The target is a TNase-like domain-containing protein from Chloroflexota, possibly a single domain of it: MYTYKASVIRVVDGDTVYVDVDLGFYLRQVMKLRLKGINTPEIRGPERPEGLKAKQFVEKTLAQCPAVVVKTDKIGKYGRYVAEVWYLPGSDDPQAILTQGQNLNQVLLEQGLARPLD

The starting design is a 92-residue minibinder: GKNEKIIDILQVGDNTVEVYLENGKFKARTKVPKDLSFEEVIELSKKIGLKILKKYRAKEISIPPPEFEGKEEDEEIELIFYLKTPEDLLNQ

This is the structural model for those sequences.
Amino acid sequence: MYTYKASVIRVVDGDTVYVDVDLGFYLRQVMKLRLKGINTPEIRGPERPEGLKAKQFVEKTLAQCPAVVVKTDKIGKYGRYVAEVWYLPGSDDPQAILTQGQNLNQVLLEQGLARPLD
Amino acid sequence: GKNEKIIDILQVGDNTVEVYLENGKFKARTKVPKDLSFEEVIELSKKIGLKILKKYRAKEISIPPPEFEGKEEDEEIELIFYLKTPEDLLNQ
Repeated sequence: MYTYKASVIRVVDGDTVYVDVDLGFYLRQVMKLRLKGINTPEIRGPERPEGLKAKQFVEKTLAQCPAVVVKTDKIGKYGRYVAEVWYLPGSDDPQAILTQGQNLNQVLLEQGLARPLD
Repeated sequence: GKNEKIIDILQVGDNTVEVYLENGKFKARTKVPKDLSFEEVIELSKKIGLKILKKYRAKEISIPPPEFEGKEEDEEIELIFYLKTPEDLLNQ
């Protein structure tokens, strides 16, 4: 299991984001991440009001973050990469983010914006 | 359509990497197993990307996320490497 410094490019919905992982040496890897262990309501169809609340929370939270730390896990179904996202508003320091920051996956559960994935 | 011209073929470990022009833009691509982990994609992207950077003296390589839509029955997907050359920089 590895951790990676990244920046957030786009929030798709409350449990899916695109990040730019800096590999060093002028290599930039874009990854689509699924937040491990949680599910947010869909942003299409009848769940849309609740789905948009979760998405907007993630957008507002991560907009304060010049960087995040991604803790990776294995590929999920259909090739989505499952990860935890750690953040500390205003910080781009991976050590500070990991030691003083918050786990977005857990914050979404605590805010009632996500449910545990069975 | 696309207008593709293969300009080089590299072997990087077990991966055959095609370097090509598509609509005047330098790119590279390789087939990889669909079930690679995040860490495996990162390490492979580093290995291949560094070889390309060195050989072509590229200023930056950007690697989009693997595309899985419409490939549910395939066993392989493509990693695509977008190259910037010194000439690309002059055209900005």

The site spans several target strands and their neighbouring loops. The binder's first helix lays Phe38, Val41 and Ile42 against a largely hydrophobic surface that includes target Tyr4, Leu23, Met31, Leu33 and Tyr81. Binder Ile61 and Ile63, in the fourth strand, pair with the backbone of target Tyr26, Arg28 and Val30, and the following binder loop reaches target Tyr18 and Tyr78. All structures and effects here come from computation, not from experiment.

Mutations are always in the binder. Each mutant is made from the running best, initially the starting design, and compared with it.

## Mutant 1

Would Lys59Gly with Glu60Asp tighten or loosen the grip on the target?

Prediction: Loosen it, so the starting design stays. In the fourth strand, Glu60 forms a salt bridge with target Arg28, which the shorter aspartate loses. Position 59 only grazes target Tyr26 either way, though glycine may also make the strand less stable.

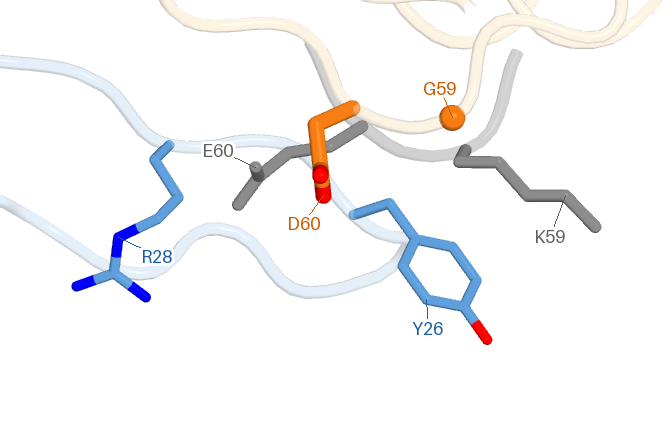
Glu60Asp and Lys59Gly near target Tyr26 and Arg28, with old side chains gray, new ones orange and target residues blue. Here and below, any dashes link polar atoms that lie close in one sampled model; some don't hold up in repeat predictions, and the text doesn't count them.

## Mutant 2

Does the mutant with Val41Ile and Lys47Phe outperform the running best in binding the target?

Prediction: Yes, and both helix mutations carry forward. Position 41 rests on target Met31 before and after, while position 47 makes no lasting contact. Binder Asp35 gains contact with target Tyr78, and binder Leu53 moves from target Leu27 to Tyr26. Isoleucine may fill the interface better, but neither mutation is tested alone.

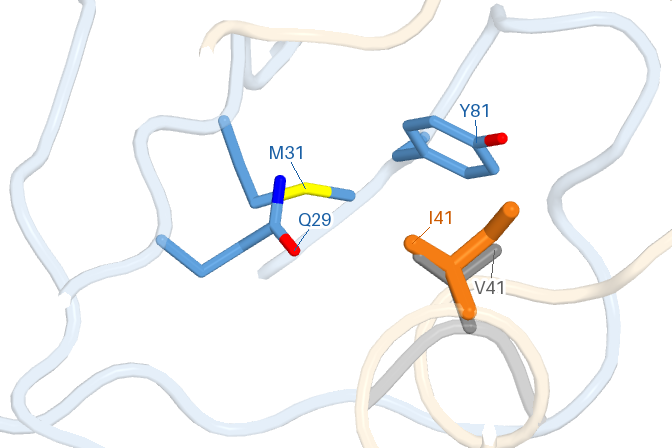
Val41Ile beside target Gln29, Met31 and Tyr81.

## Mutant 3

Which label fits Ile61Asn with Ile63Ser: beneficial, detrimental or neutral?

Prediction: Strongly detrimental, with no reliable placement on the target. The isoleucines hydrogen-bond through their backbones to target Tyr26, Arg28 and Val30, and lie against target Leu27 and Gln29. Polar replacements retain those backbone groups, but probably shield the bonds less and favour a strand less.

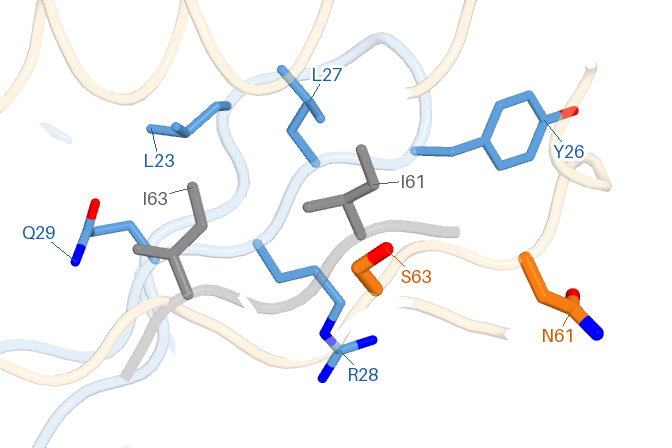
Ile61Asn and Ile63Ser laid onto the earlier design's pose, by target Tyr26, Leu27, Arg28 and Gln29.

## Mutant 4

Does Leu36Lys with Lys54Ser favour or disfavour binding?

Prediction: It does neither, and the running best is unchanged. Loop position 36 only skirts target Gly76, Lys77, Tyr78 and Tyr81 with either side chain, and helix position 54 has no stable partner. Such peripheral positions plausibly tolerate a change of charge.

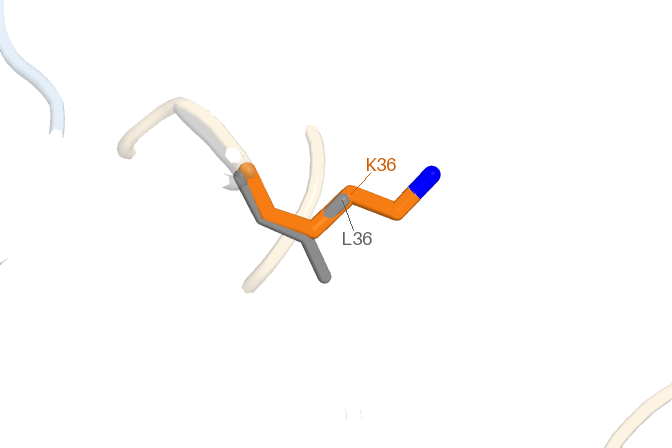
Leu36Lys, with no target residue near enough to draw.

## Mutant 5

Should Leu36Phe, Ile42Val and Lys59Met together be considered a downgrade?

Prediction: Yes, a downgrade. Ile42 touches target Tyr4, Leu23 and Gln29; the smaller valine keeps Tyr4 but exchanges the others for Met31. Positions 36 and 59 remain marginal. Poorer filling beneath the helix may therefore outweigh gains such as a hydrogen bond from binder Glu43 to target Tyr4.

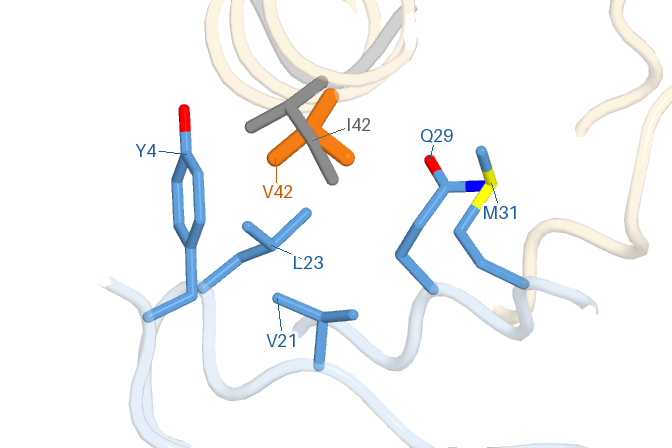
Ile42Val among target Tyr4, Leu23, Gln29 and Met31.

## Mutant 6

Could Phe38Asn, Glu39Lys and Lys59Tyr cost the binder some of its grip?

Prediction: Yes, a great deal, and no convincing complex emerges. Phe38 sits among target Tyr4, Met31, Leu33, Thr72 and Tyr81, while Glu39 hydrogen-bonds to that threonine. Removing the ring and reversing the adjacent charge could each unseat the helix.

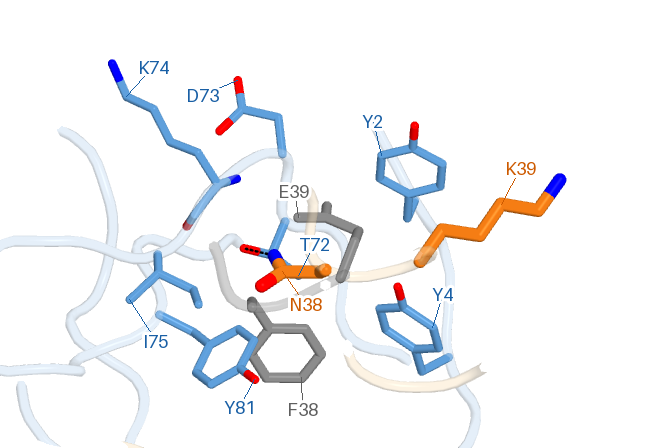
Phe38Asn and Glu39Lys near target Tyr2, Tyr4, Thr72, Lys74 and Tyr81.

## Mutant 7

Would Phe38Ser with Leu50Glu tighten or loosen the grip?

Prediction: Loosen it sharply, leaving the binder's position uncertain. Serine is too small to replace the Phe38 ring, and glutamate puts a charge where Leu50 meets target Phe25 and Leu27. The helix probably loses hydrophobic support at two separate points.

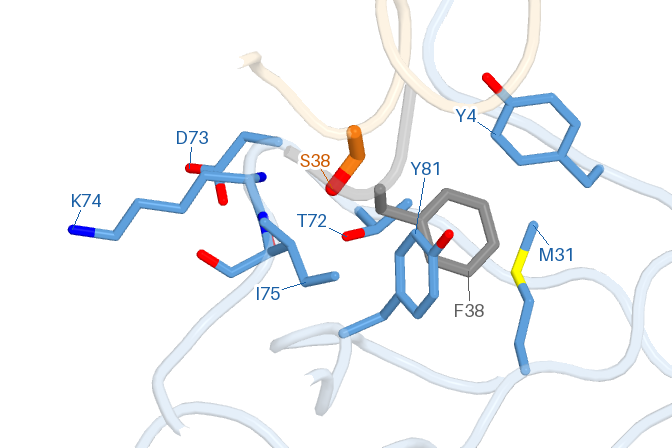
Phe38Ser facing target Tyr4, Met31, Thr72 and Tyr81.

## Mutant 8

Is it fair to say that Lys34Arg with Lys46Ile outperforms the running best?

Prediction: No, it underperforms badly and finds no dependable binding arrangement. Loop residue Lys34 lies against target Tyr78 and shares a backbone hydrogen bond with it, while helix residue Lys46 touches target Leu23. Both replacements look chemically reasonable, so these contacts do not explain the size of the loss.

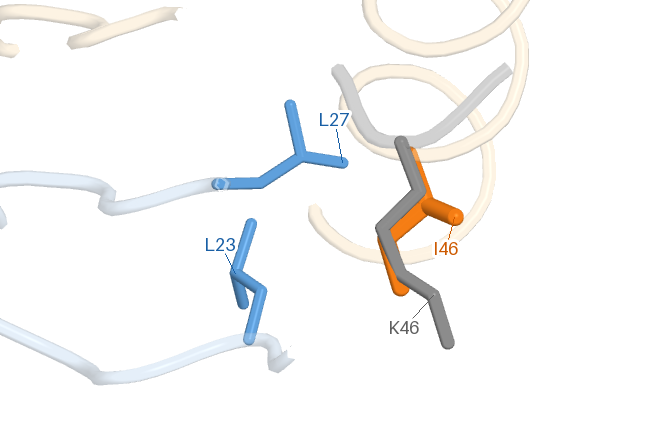
Lys46Ile next to target Leu23 and Leu27.

## Mutant 9

Is the combination of Ile41Val, Lys59Tyr and Lys71Glu beneficial, detrimental or neutral?

Prediction: Neutral, so Ile41 stays. Valine keeps target Met31 and adds Tyr78, while positions 59 and 71 contribute little or no contact. Binder residues 34 to 37 trade packing against target Tyr78 for backbone hydrogen bonds to target Tyr81. This reversal cautions against crediting isoleucine alone in mutant 2, and suggests Lys59Tyr is not the main problem in mutant 6.

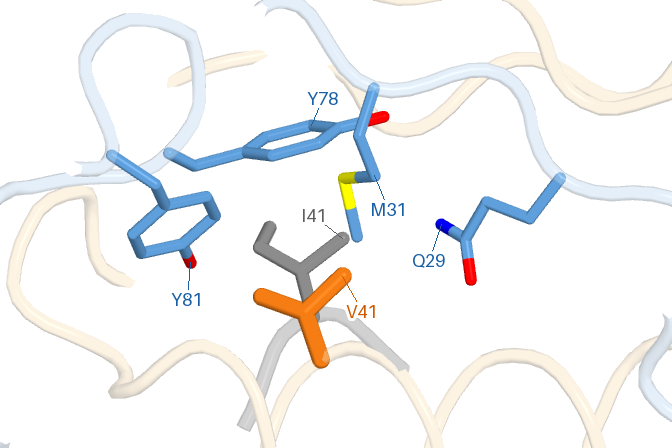
Ile41Val with target Gln29, Met31, Tyr78 and Tyr81.

## Mutant 10

Do Ser37Thr and Leu44Ile together favour or disfavour binding?

Prediction: They favour it, and both join the running best. Just before the helix, Ser37 merely brushes target Gly76 and Tyr81, whereas threonine settles against target Lys74. Its extra methyl group may help. Position 44 makes no lasting target contact, although an indirect effect through the helix remains possible.

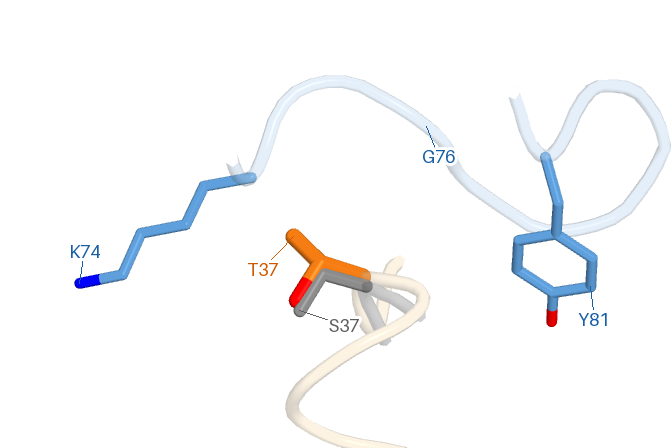
Ser37Thr beside target Lys74, Gly76 and Tyr81.

## Mutant 11

Does Thr37Glu with Glu39Trp count as a downgrade?

Prediction: Yes, a large one. Position 37 loses target Lys74. Glu39 touches target Tyr2 and hydrogen-bonds to target Thr72 and the backbone of Asp73 and Lys74, whereas tryptophan only skims target Tyr4 and Ile75. A bulky ring apparently cannot stand in for a carboxylate that accepts hydrogen bonds.

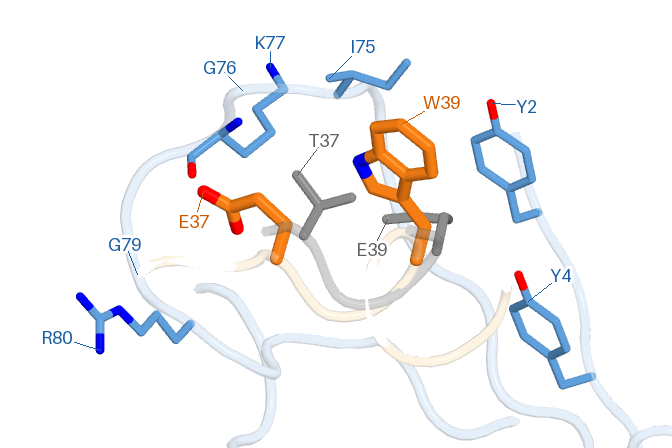
Glu39Trp and Thr37Glu near target Tyr2, Tyr4, Ile75, Gly76 and Gly79.

## Mutant 12

Could Phe38Val with Ile63Leu weaken the binder's hold?

Prediction: Yes, greatly. Valine loses the ring's contacts with target Met31 and Leu33 and instead meets target Asp73 and Lys74. The binder shifts, and its Glu39 loses hydrogen bonds to target Thr72 and Asp73. Leu63 preserves the strand pairing, making the shorter side chain at 38 the likelier cause.

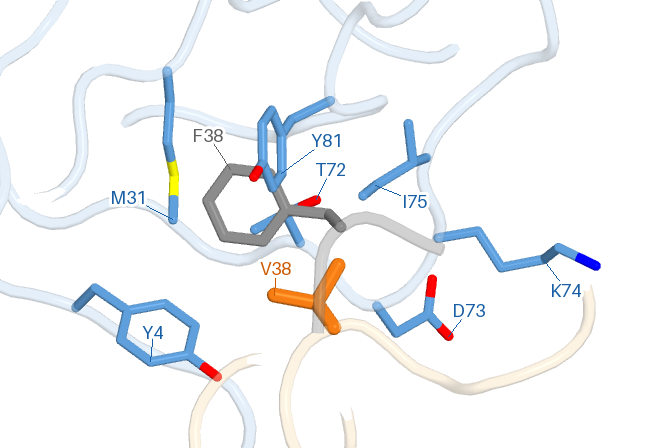
Phe38Val among target Tyr4, Met31, Thr72, Asp73, Lys74 and Tyr81.

## Mutant 13

Would Glu39Ile with Glu60Gln make the grip tighter or looser?

Prediction: Much looser. Isoleucine still touches target Tyr2 and Lys74 and adds Tyr4, but its side chain cannot hydrogen-bond. Gln60 leans on target Arg28, which Glu60 hardly reaches in the running best. The missing polar bonds at 39 seem the better explanation.

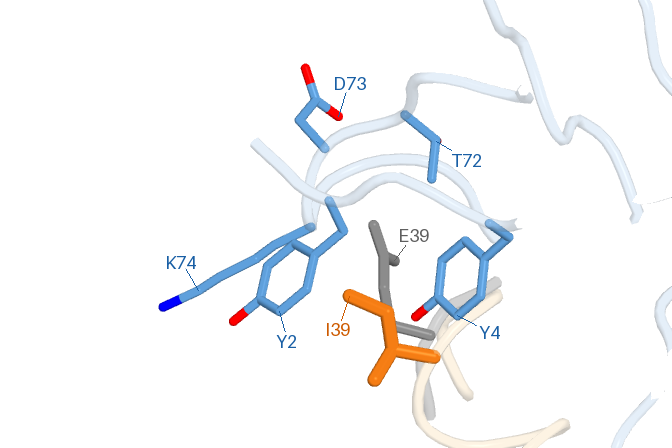
Glu39Ile by target Tyr2, Tyr4, Thr72, Asp73 and Lys74.

## Mutant 14

Does Phe38Lys with Ile41His bind better than the running best?

Prediction: No, far worse, and the complex cannot be modelled with confidence. Lysine brings a charge to the hydrophobic pocket that holds Phe38, and histidine puts a polar ring where Ile41 meets target Met31. Burying either is probably costly.

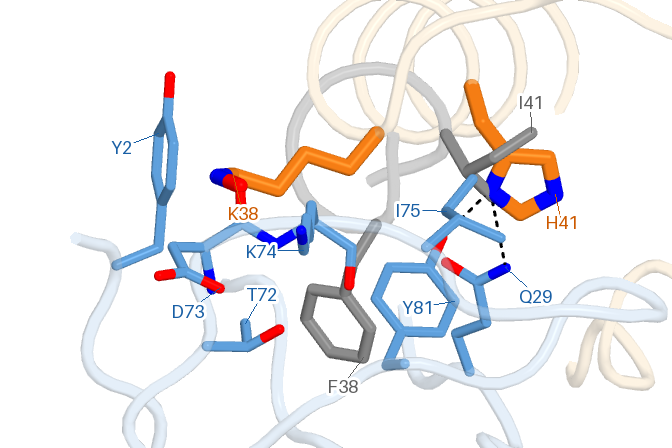
Phe38Lys and Ile41His near target Gln29, Thr72, Lys74 and Tyr81.

## Mutant 15

Which label suits Asn15Tyr, Phe68Lys and Thr85Asn together: beneficial, detrimental or neutral?

Prediction: Beneficial, and all three carry forward. Loop residue Phe68 gives up its contacts with target Tyr78, and none of the new residues holds the target steadily, so their own contacts do not explain the gain. Elsewhere, backbone hydrogen bonds form from binder Lys34 to target Tyr78 and from binder Leu36 and Thr37 to target Tyr81, while binder Glu39 loses its bonds to the target backbone. A better-seated loop before the helix may be responsible.

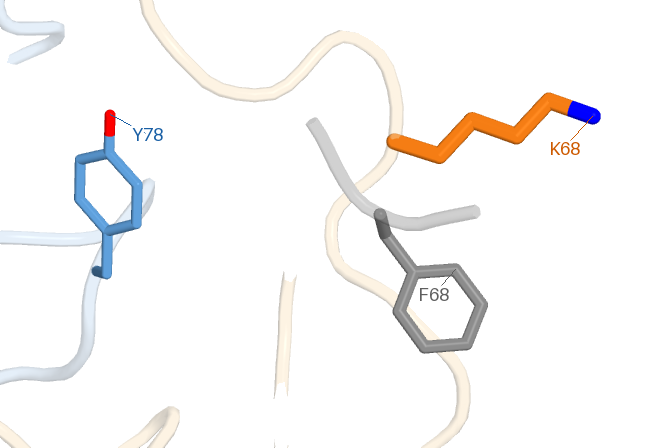
Phe68Lys beside target Tyr78.

## Mutant 16

Does Pro65Val with Pro66Lys favour or disfavour binding?

Prediction: It strongly disfavours it. Valine retains Pro65's contacts with target Tyr18 and Val30, but lysine loses Pro66's with target Tyr78 and Gly79. The backbone bonds just gained by binder residues 34, 36 and 37 also vanish. The rigid prolines may organise this side of the interface.

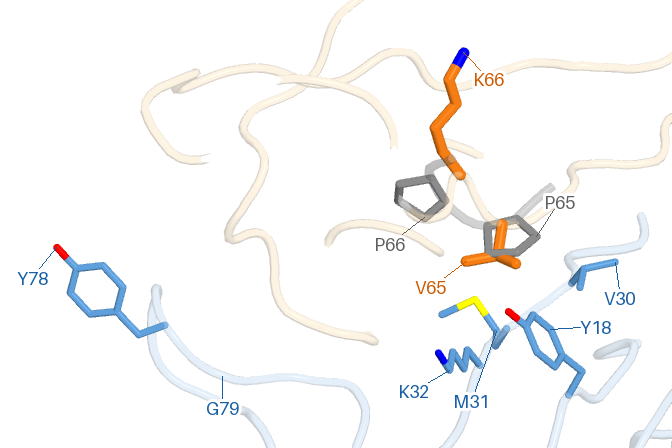
Pro65Val and Pro66Lys with target Tyr18, Val30, Tyr78 and Gly79.

## Mutant 17

Should the mutant with Thr37Tyr, Glu60Tyr and Pro65Trp be considered a step down?

Prediction: Yes, a steep one, with no trustworthy docked structure. The original residues fit against target Lys74, Arg28 and the Tyr18–Val30 patch, respectively. Large aromatic replacements may crowd these places, though their separate effects are unresolved.

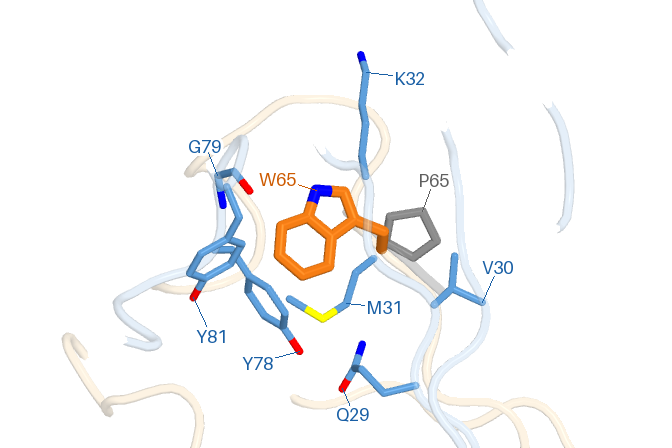
Pro65Trp near target Val30, Met31, Lys32 and Tyr78.

## Mutant 18

Could Leu50Phe with Ile61Glu cost the binder some grip?

Prediction: Yes, much of it, and no clear binding position remains. Leu50 and Ile61 both touch target Leu27, from helix and strand respectively. Glutamate would put a charge on this hydrophobic patch beside the paired backbones, and phenylalanine may be too bulky against target Phe25.

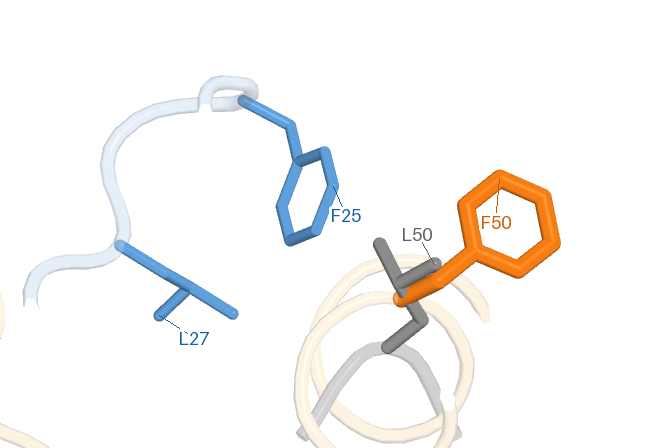
Leu50Phe facing target Phe25 and Leu27.

## Mutant 19

Would Phe38Met, Ile41Trp and Lys59Leu tighten or loosen the grip?

Prediction: Loosen it considerably, so the running best stands. Methionine keeps most of Phe38's partners but loses target Tyr4. Tryptophan meets target Met31 instead of the Tyr78 and Tyr81 that Ile41 now touches, and position 59 stays peripheral. Binder Lys34 and Pro64 lose backbone bonds to target Tyr78. Shape appears to matter here as well as hydrophobicity.

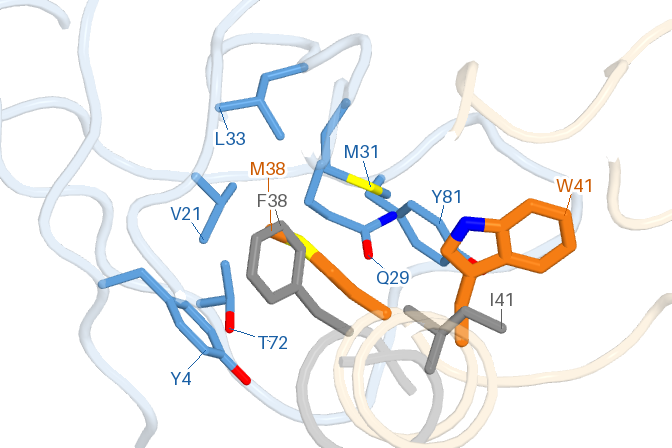
Phe38Met and Ile41Trp among target Tyr4, Met31, Leu33, Thr72 and Tyr81.

## What the target wants

The best design overall is mutant 15, predicted to bind far better than the start, with a confidently modelled interface. It carries Asn15Tyr, Ser37Thr, Val41Ile, Leu44Ile, Lys47Phe, Phe68Lys and Thr85Asn.

Its sequence is: GKNEKIIDILQVGDYTVEVYLENGKFKARTKVPKDLTFEEIIEISKFIGLKILKKYRAKEISIPPPEKEGKEEDEEIELIFYLKNPEDLLNQ

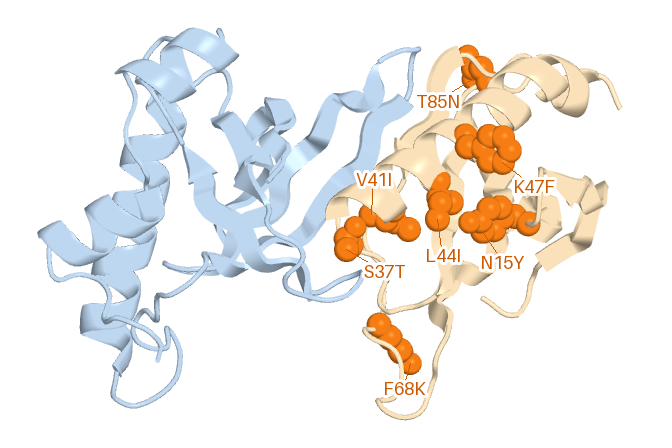
The final complex, with the target pale blue, the binder pale orange and side chains that differ from the start as orange spheres.

Because every mutant combines mutations, preferences at single positions are inferences. The predictions favour a binder helix anchored by phenylalanine at 38, in the pocket of target Tyr4, Met31, Leu33, Thr72 and Tyr81, with glutamate at 39 bonding to target Thr72. Moderately sized aliphatic residues suit the same face: isoleucine or valine at 41, isoleucine at 42 and leucine at 50. Binder Lys46 lies along target Leu23 and Leu27, and the untested Ser45 hydrogen-bonds to target Gln29.

They also favour strand-forming isoleucines at binder positions 61 and 63, paired with the target backbone, plus glutamate at 60 beside target Arg28 and prolines at 65 and 66. A compact threonine at 37 suits the binder loop whose backbone bonds to target Tyr78 and Tyr81.

The changes to avoid, by these predictions, are losing the ring at 38 or the carboxylate at 39, putting polar groups at the hydrophobic contacts, and adding large aromatics at 37, 41, 50 or 65. The favoured designs preserve the anchoring helix and paired strand, combining conservative changes beside them with freer changes at the rim and beyond.